The target was a serine hydrolase family protein from an unclassified member of the Candidatus Naiadarchaeales. Its binding site, addressed here by a nanobody (VHH) of 126 residues, was a surface of loops and helical segments rich in aromatic side chains.

Target sequence: MNFLILHGYGGYPNENWFPWIKKELEKLGHTVEVPQLPESEKPDLGKWMDEVAKYDEIFGGDLIIIGHSMGVTLGLRKLETIENPIKAFISVAGFAEKLDSRYDKVVKTFMETQFDWEKIKQNCKSFYVYQSDNDSYVPVQAGEKLSKNLGAEFILVKNAGHFNSFAGYNKFESLLEKIKTIL

Starting nanobody: QVQLVESGGGLVQAGGSLRLSCAASGRTSDIDTVGWFRQAPGKEREIVGAILWSNGQKYYADSVRGRVTISRDYAQNTVYLQMNSLKPEDTAVYYCAANEDLFGYGLLKARGYDYWGQGTQVTVSS

Structure prediction before any mutation:
Amino acid sequence: MNFLILHGYGGYPNENWFPWIKKELEKLGHTVEVPQLPESEKPDLGKWMDEVAKYDEIFGGDLIIIGHSMGVTLGLRKLETIENPIKAFISVAGFAEKLDSRYDKVVKTFMETQFDWEKIKQNCKSFYVYQSDNDSYVPVQAGEKLSKNLGAEFILVKNAGHFNSFAGYNKFESLLEKIKTIL
Amino acid sequence: QVQLVESGGGLVQAGGSLRLSCAASGRTSDIDTVGWFRQAPGKEREIVGAILWSNGQKYYADSVRGRVTISRDYAQNTVYLQMNSLKPEDTAVYYCAANEDLFGYGLLKARGYDYWGQGTQVTVSS
Repeated sequence: MNFLILHGYGGYPNENWFPWIKKELEKLGHTVEVPQLPESEKPDLGKWMDEVAKYDEIFGGDLIIIGHSMGVTLGLRKLETIENPIKAFISVAGFAEKLDSRYDKVVKTFMETQFDWEKIKQNCKSFYVYQSDNDSYVPVQAGEKLSKNLGAEFILVKNAGHFNSFAGYNKFESLLEKIKTIL
Repeated sequence: QVQLVESGGGLVQAGGSLRLSCAASGRTSDIDTVGWFRQAPGKEREIVGAILWSNGQKYYADSVRGRVTISRDYAQNTVYLQMNSLKPEDTAVYYCAANEDLFGYGLLKARGYDYWGQGTQVTVSS
């Protein structure tokens, strides 16, 4: 299998649980890509989509995308555009709407058009949404709405914060176990 | 603007305890996170711990885990750092910092914080 892990605002490939899960999946014989999205502290949909386009050759039935935070939003925009449906899409602390907060200015270019949920669902076989009950940035309701739009399996995790290193997520064992069931 | 004033530093014997306070004033409604940092002579400023303002979630660096506790008083806009079982290597200038961060980036690094106090010296004698 191929994996594409998409970081969020200000993110990097070797932060949070990304390097840990990359290593675990590679031990299982999988290929894992964790791109550095350009100017990650000044997100721009066009620039981020151009970076993801470098991975177009792996898009197909052997691909699982895992997004964190704005990385989920990027992944959804990519799914609107692809020709070959992927195996699965996993959202971790993701959202697909303005959050009615000061964060709306950094997500602006990602939210200028409505999401084409029908096209997204045509381009991916299965969807999984991980949400925390105490994420101080992404309300649980945003995750519930995302899950409904995707027809996803909704997985609520208590006290996971934003699923980042601050919240203790340098590893994410239950995500690894879920991925094994998807395979 | 947010202004931060630390207090409670001083000289203490190894094994002792100190409680540091960080009083916040100004536009405190904009605070996302309050962090405690320390800087020993010749070292870089390092995180000790932090607390998210909205839900009280806490982080502690491994070097101090089990020996420090962060708490807050919303009514006084004050964050406390209780330090126990102090060691000579805990000697440093301790800083309170606050940010208005986006999506929790930079919370474990000094660079991620927008407002800083002047610092309070903690000296632990052997």

Every structure and outcome described here was computed, and none was measured in a laboratory. Residues were numbered sequentially along each chain, without an antibody scheme.

At the outset, the nanobody's CDR3 loop lay against a target patch that included Tyr9, Phe95, Leu99, Tyr103 and Tyr137. CDR2 and the later part of CDR3 gathered around target Phe166, while CDR1 reached target Arg102 and Tyr137. Each variant was made from the best design so far, called the parent, and compared with it.

## Variant 1: Leu52→Trp and Phe103→Val

Binder Leu52, in CDR2, rested on target Phe166, and binder Phe103, in CDR3, sat among hydrophobic target residues including Tyr9, Phe95, Leu99 and Tyr137. Replacing them with tryptophan and valine gave a large loss in predicted affinity, and the parent was kept. No reliable bound arrangement emerged, so contacts could not explain the loss or assign it to either mutation.

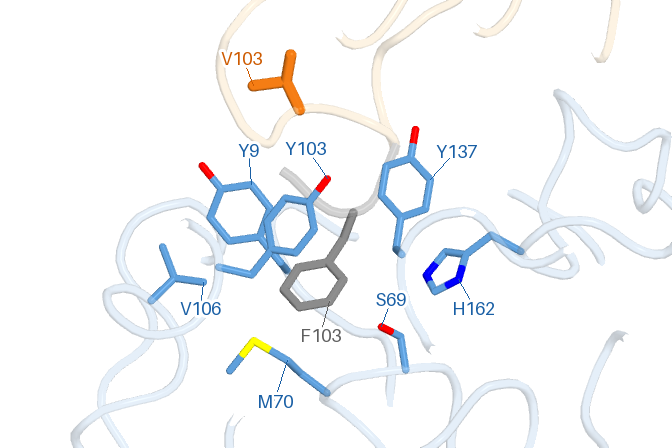
Phe103→Val is laid onto the parent's pose near target Tyr9, Tyr103 and Tyr137, with the old side chain gray, the new one orange and target residues blue. Only one of the repeated predictions is pictured each time, with dashes for its possible hydrogen bonds; the text follows the consensus of the predictions, so the two can differ.

## Variant 2: Asp30→Phe

In CDR1, Asp30 hydrogen-bonded through its backbone to target Arg102. The phenylalanine variant showed essentially unchanged predicted binding and was not carried forward. The new residue only grazed Arg102, and binder Phe103 lost contact with target Met70. Apparently the hydrogen bond was dispensable and the ring found little to cover.

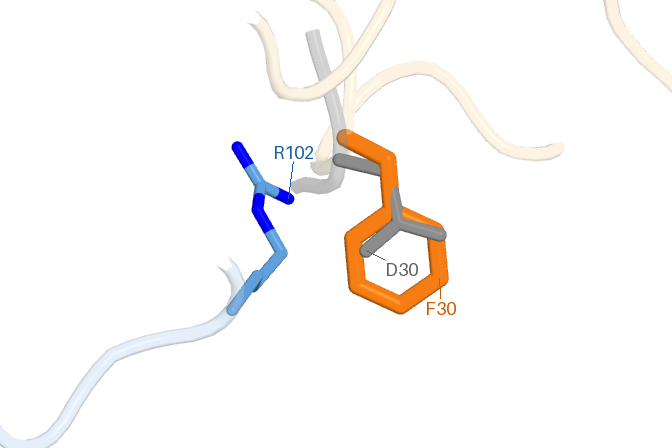
Asp30→Phe is shown beside target Arg102.

## Variant 3: Lys58→Thr and Leu102→Pro

Lys58 of CDR2 scarcely reached target Phe166, whereas Leu102 of CDR3 lay against target Tyr9, Arg102, Tyr103 and Val106. On this prediction, the two mutations made binding stronger, and the variant became the parent. Thr58 remained peripheral, and Pro102 kept all of the leucine's partners except Arg102. Proline restricts the backbone and may have steadied CDR3, although neither mutation was tested alone.

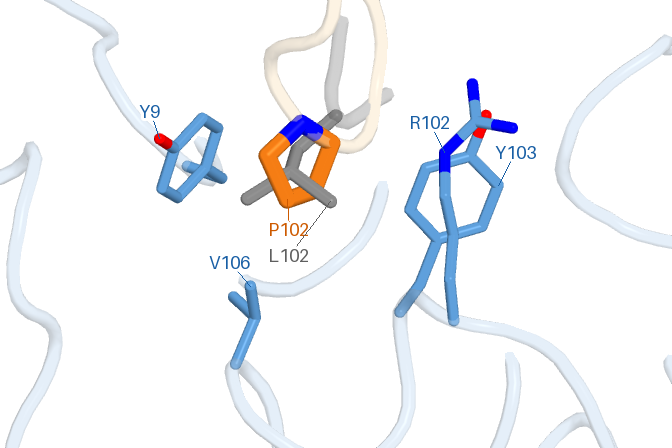
Leu102→Pro is shown with target Tyr9, Arg102, Tyr103 and Val106.

## Variant 4: Leu52→Phe

Binder Leu52, still resting on target Phe166, was exchanged for an aromatic residue. With this mutation, the binder was expected to fall far short of the parent, which was retained. Phe52 reached target Ser136 and Tyr137 as well as Phe166, and the backbone of binder Gly104 bonded to Tyr137, but binder Phe103 lost target Val106. The ring may have crowded a space better fitted to leucine, so that broader contact brought no benefit.

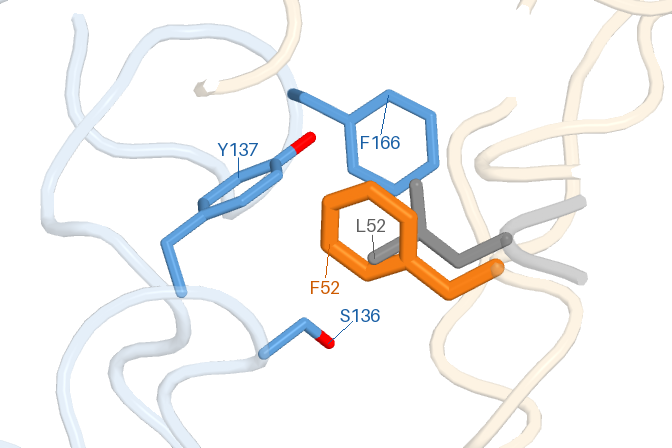
Leu52→Phe is shown with target Ser136, Tyr137 and Phe166.

## Variant 5: Asn55→Asp and Asp101→Arg

Asn55 of CDR2 lightly touched target Asn134 and Ser136, and Asp101 of CDR3 brushed target Tyr9 and Tyr103. The modelled interaction gained strength over the parent's, and both mutations were carried forward.

Asp55 hydrogen-bonded to target Ser136, and Arg101 formed a salt bridge with target Glu41. Further hydrogen bonds joined binder Gln57 to target Ser136, and the backbones of binder Ile31 and Gly104 to target Arg102 and Tyr137, respectively. Some packing on target Val106 and Phe166 was lost. A carboxylate is a good acceptor for a serine hydroxyl, and arginine complements glutamate, so either mutation could have supplied the gain.

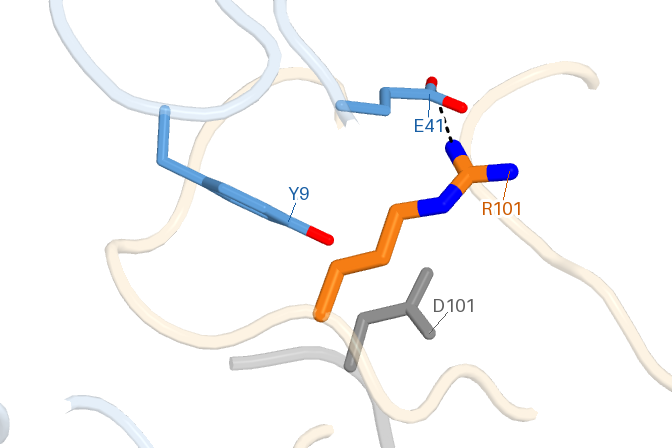
Asp101→Arg is shown with target Tyr9 and Glu41.

## Variant 6: Pro102→Ala and Phe103→Ser

In CDR3, Pro102 touched target Tyr9 and Tyr103, while Phe103 occupied the hydrophobic patch around target Phe95 and Leu99. Shrinking both gave a loss in computed affinity, and the parent stood. Ala102 met target Tyr103 and Tyr137 through packing and backbone hydrogen bonds, and Ser103 bonded to the backbone of target Tyr9. Binder Gly104 lost its hydrogen bond, and binder Tyr105 moved from target Tyr9 and Gly10 to Tyr12. The rearranged loop's polar contacts probably did not repay what it had given up.

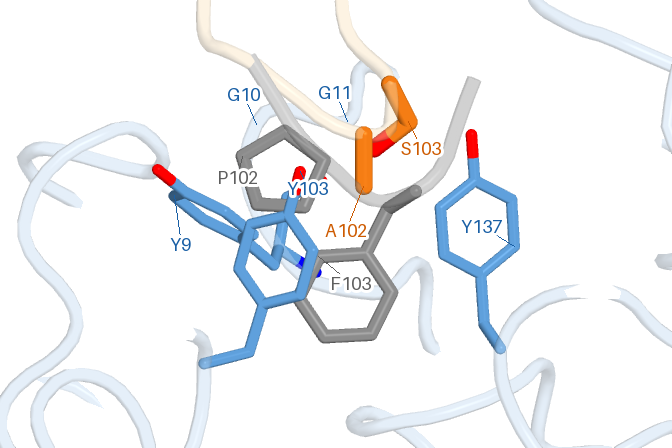
Pro102→Ala and Phe103→Ser are shown near target Tyr9, Tyr103 and Tyr137, with the parent laid onto the new pose.

## Variant 7: Phe103→Val

Binder Phe103, which contacted target Tyr9, Phe95, Leu99, Tyr103, Val107 and Tyr137, was now changed alone. The valine variant showed about the same predicted binding and was not adopted.

Val103 only skimmed target Gly10 and Glu41, and the binder lost its Arg101 salt bridge and Gly104 hydrogen bond. In possible compensation, the backbone of binder Glu100 bonded to target Arg102 and Tyr103, and Arg101 settled against that tyrosine. This tolerance cast suspicion on the tryptophan in variant 1, although the parents differed.

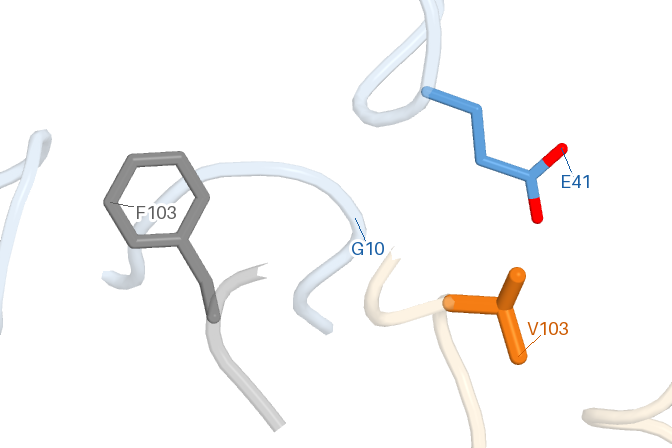
Phe103→Val is shown near target Gly10 and Glu41, with the parent laid onto the new pose.

## Variant 8: Asp30→Asn and Tyr59→Arg

Asp30 of CDR1 now hardly touched target Arg102, and Tyr59 of CDR2 leaned on target Phe166. The two mutations were predicted to make binding weaker and were dropped. Asn30 made a backbone hydrogen bond to Arg102, Arg59 still met Phe166, and binder Pro102 and Leu108 gained packing. These contacts did not explain the loss, though a flexible, charged arginine may have suited Phe166 less well than tyrosine did.

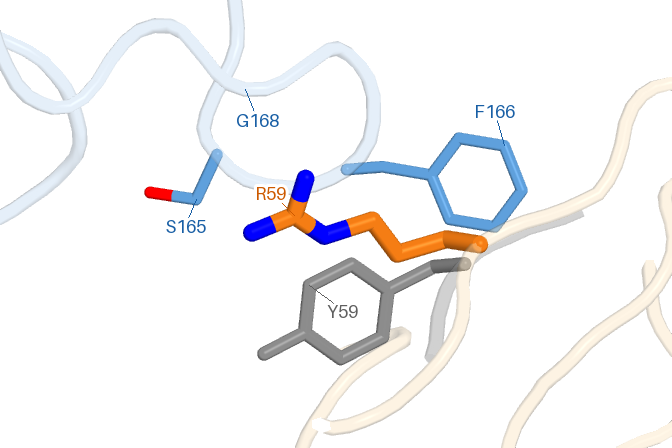
Tyr59→Arg is shown with target Ser165, Phe166 and Gly168.

## Variant 9: Gln57→Thr

Gln57 of CDR2 hydrogen-bonded to target Ser136 and to the backbone of target Asn134. With threonine there, the binder was expected to underperform the parent by a wide margin, so glutamine stayed. Both bonds disappeared, while Thr57 and binder Leu108 packed against target Phe166. Threonine was probably too short to reach the polar groups engaged by the glutamine amide, and the added packing was a poor substitute.

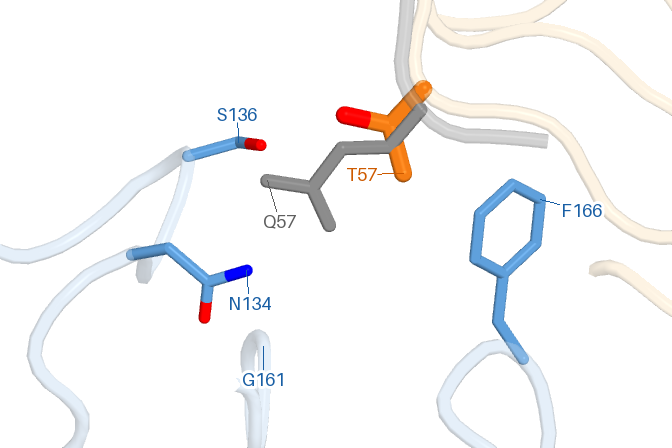
Gln57→Thr is shown with target Asn134, Ser136, Gly161 and Phe166.

## Variant 10: Asp32→Leu and Thr58→Trp

Asp32 of CDR1 formed a salt bridge with target Arg102, and both packed against and hydrogen-bonded to target Tyr137. Thr58 of CDR2 lay at the fringe of target Phe166. The variant's modelled interaction roughly kept the strength of the parent's, and the parent remained.

Neither new side chain made much contact, and the binder's Ile31 hydrogen bond and Arg101 salt bridge were also lost. Binder Pro102 gained target Val106, and binder Phe103 gained target Val138 and His162. Either this packing offset the polar losses or those bonds had contributed little.

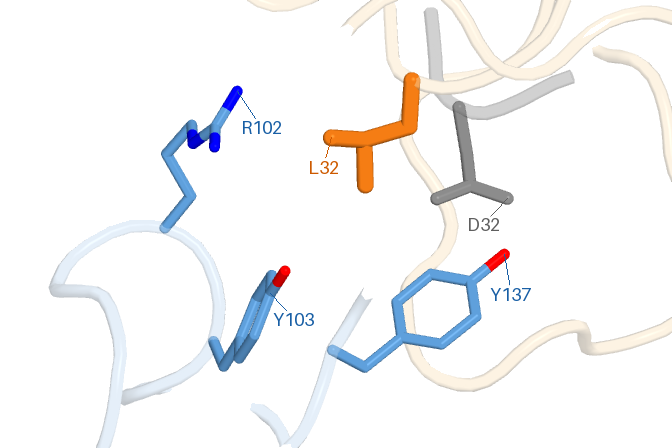
Asp32→Leu is shown with target Arg102, Tyr103 and Tyr137.

## Variant 11: Leu107→Gln

Leu107 of CDR3 lay against target Phe166. Its replacement by glutamine gave a gain in predicted affinity, and this variant became the parent. Gln107 kept the contact, and binder Leu108 joined it on Phe166, while the binder's Ile31 hydrogen bond and Arg101 salt bridge disappeared. Glutamine can pack through its methylene groups while presenting a polar tip to water, which may have suited this position. The contacts alone did not settle the cause.

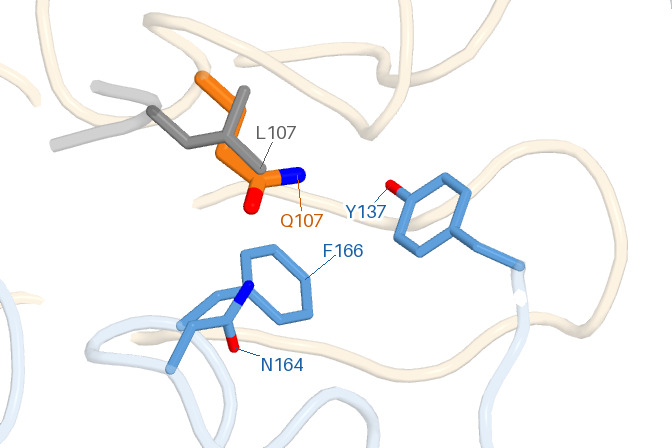
Leu107→Gln is shown with target Tyr137, Asn164 and Phe166.

## Variant 12: Phe103→Tyr

This mutation added a hydroxyl to binder Phe103, which sat among target Tyr9, Phe95, Leu99 and Tyr137. The variant showed reduced binding in the prediction and was set aside. The new tyrosine lay against target Tyr9, Gly10 and Glu41, hydrogen-bonding to the last. Binder Tyr105 shifted to target Tyr12, and binder Gly104 lost its bond to target Tyr137. The hydroxyl was probably ill suited to the hydrophobic patch and found a polar partner at the expense of its neighbors' contacts.

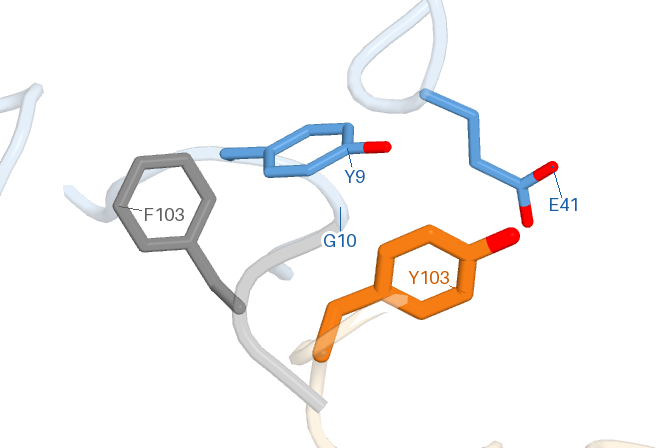
Phe103→Tyr is shown near target Tyr9, Gly10 and Glu41, with the parent laid onto the new pose.

## Variant 13: Ser54→Asn and Gly104→Met

Ser54 of CDR2 just reached target Ser136, and Gly104 of CDR3 bonded through its backbone to target Tyr137. As modelled, the mutations made binding weaker, and neither was kept. Asn54 had no lasting contact, and Met104 lost the hydrogen bond and only brushed target Glu15 and Asn16. Binder Phe103 withdrew from target Phe95 and Leu99. The loop may have depended on glycine's small size or backbone freedom, though that mutation was not isolated.

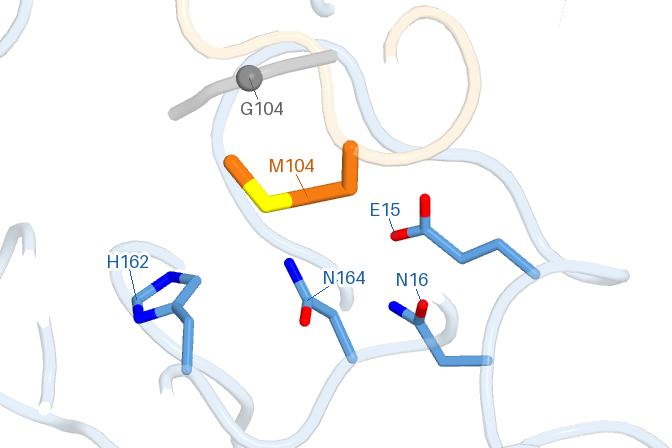
Gly104→Met is shown near target Glu15, Asn16, His162 and Asn164, with the parent laid onto the new pose.

## Variant 14: Arg101→Ile and Tyr105→Arg

Within CDR3, Arg101 by now only grazed target Tyr103, whereas Tyr105 covered target Tyr9, Gly10 and Glu41 and hydrogen-bonded to the glutamate. With both mutations included, the binder was expected to trail the parent, which was retained. Ile101 packed against Tyr9 and Glu41, and Arg105 formed a salt bridge with Glu41. However, binder Pro102 left target Tyr9, and binder Phe103 left target Phe95 and Leu99. The charge pair seemingly could not make up for the lost ring packing.

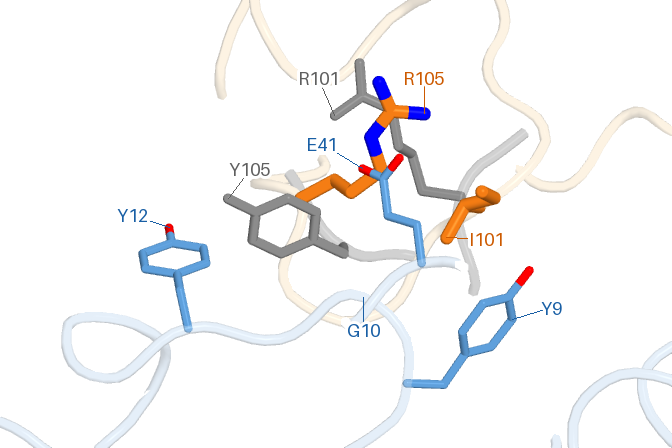
Arg101→Ile and Tyr105→Arg are shown near target Tyr9, Gly10, Tyr12 and Glu41, with the parent laid onto the new pose.

## Variant 15: Ala50→Val and Tyr59→Phe

Both CDR2 residues faced target Phe166, Ala50 marginally and Tyr59 in close contact. The variant's computed interaction lost strength against the parent's, and it was discarded. Val50, Phe59 and binder Gln57 all packed against Phe166, so no missing contact accounted for the result. Crowding by the branched valine and removal of the tyrosine hydroxyl were both possible causes.

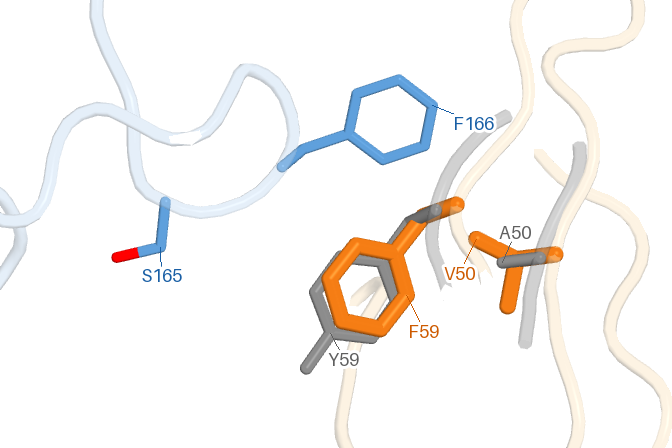
Ala50→Val and Tyr59→Phe are shown with target Ser165 and Phe166.

## Variant 16: Leu52→Phe

Binder Leu52, still against target Phe166, was again replaced by phenylalanine, now in a parent carrying Asp55, Arg101 and Gln107. The result was a loss in predicted affinity, and leucine was kept. The ring once more spanned target Ser136, Tyr137 and Phe166, while binder Gln107 gained a hydrogen bond to Tyr137. The penalty was smaller than in variant 4, but its recurrence suggested a poor local fit for the larger side chain.

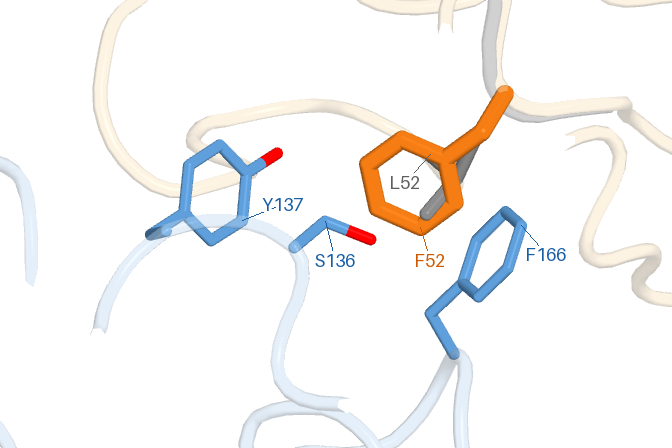
Leu52→Phe is shown among target Ser136, Tyr137 and Phe166.

## Variant 17: Thr33→Asp and Ala50→Gly

Thr33 of CDR1 and Ala50 of CDR2 each made only faint contact with target Phe166. On this prediction, the pair of mutations weakened binding, and the parent stood. Asp33 had no stable partner on the target and Gly50 stayed marginal, while binder Phe103 gained target Val107 and binder Gln107 bonded to target Tyr137. The contacts offered no explanation, but the new charge or the more flexible backbone might have unsettled the nanobody's own loops.

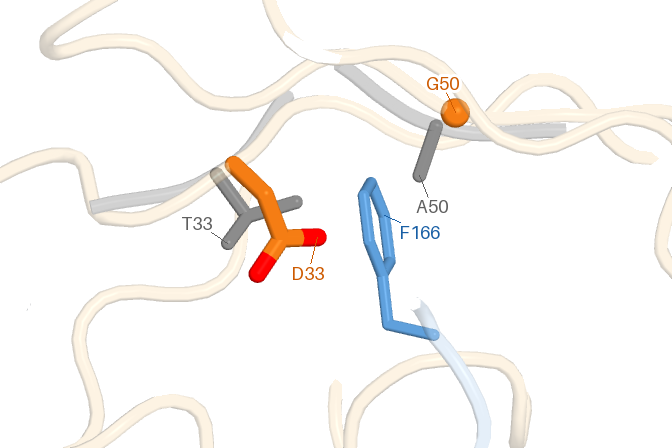
Thr33→Asp and Ala50→Gly are shown with target Phe166.

## The final design and its lessons

The best design was variant 11, whose predicted binding was far stronger than that of the starting nanobody. It carried Asn55→Asp, Lys58→Thr, Asp101→Arg, Leu102→Pro and Leu107→Gln.

Final nanobody: QVQLVESGGGLVQAGGSLRLSCAASGRTSDIDTVGWFRQAPGKEREIVGAILWSDGQTYYADSVRGRVTISRDYAQNTVYLQMNSLKPEDTAVYYCAANERPFGYGQLKARGYDYWGQGTQVTVSS

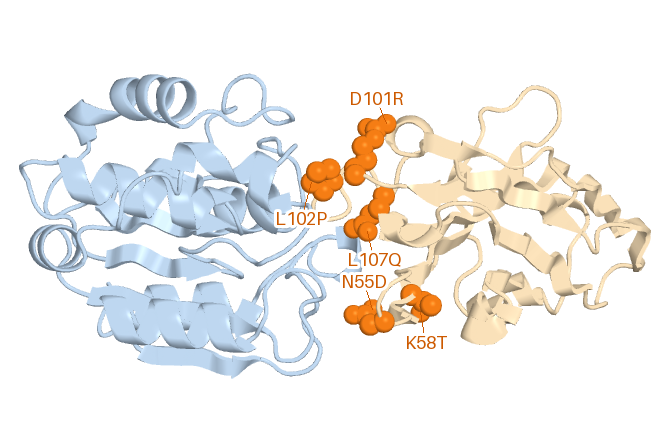
The whole final complex is shown with the target pale blue, the binder pale orange and the side chains that differ from the start as orange spheres.

The predictions favored a binder that engaged three parts of the target. At the patch formed by target Tyr9, Phe95, Leu99, Tyr103 and Tyr137, they favored a CDR3 with a compact Pro102, a nonpolar Phe103, a Gly104 bonding to Tyr137, and an aromatic Tyr105 extending to target Glu41. At target Asn134 and Ser136, they favored hydrogen-bonding side chains of sufficient reach, above all binder Gln57, accompanied by Asp55. Around target Phe166, they favored the packing of binder Leu52, Tyr59 and Leu108, with glutamine preferred to leucine at binder position 107.

Binder positions 30, 32 and 58 appeared more permissive, and the Arg101 salt bridge could be lost without a net predicted penalty. The predictions argued against aromatic bulk at binder position 52, a short side chain at 57 and a hydroxyl at 103, and less certainly against the paired mutations involving positions 50, 59, 104 and 105. Drawing binder residue 103 away from target Phe95 and Leu99 was usually unfavorable, although valine was tolerated in one parent, where the loop found other contacts.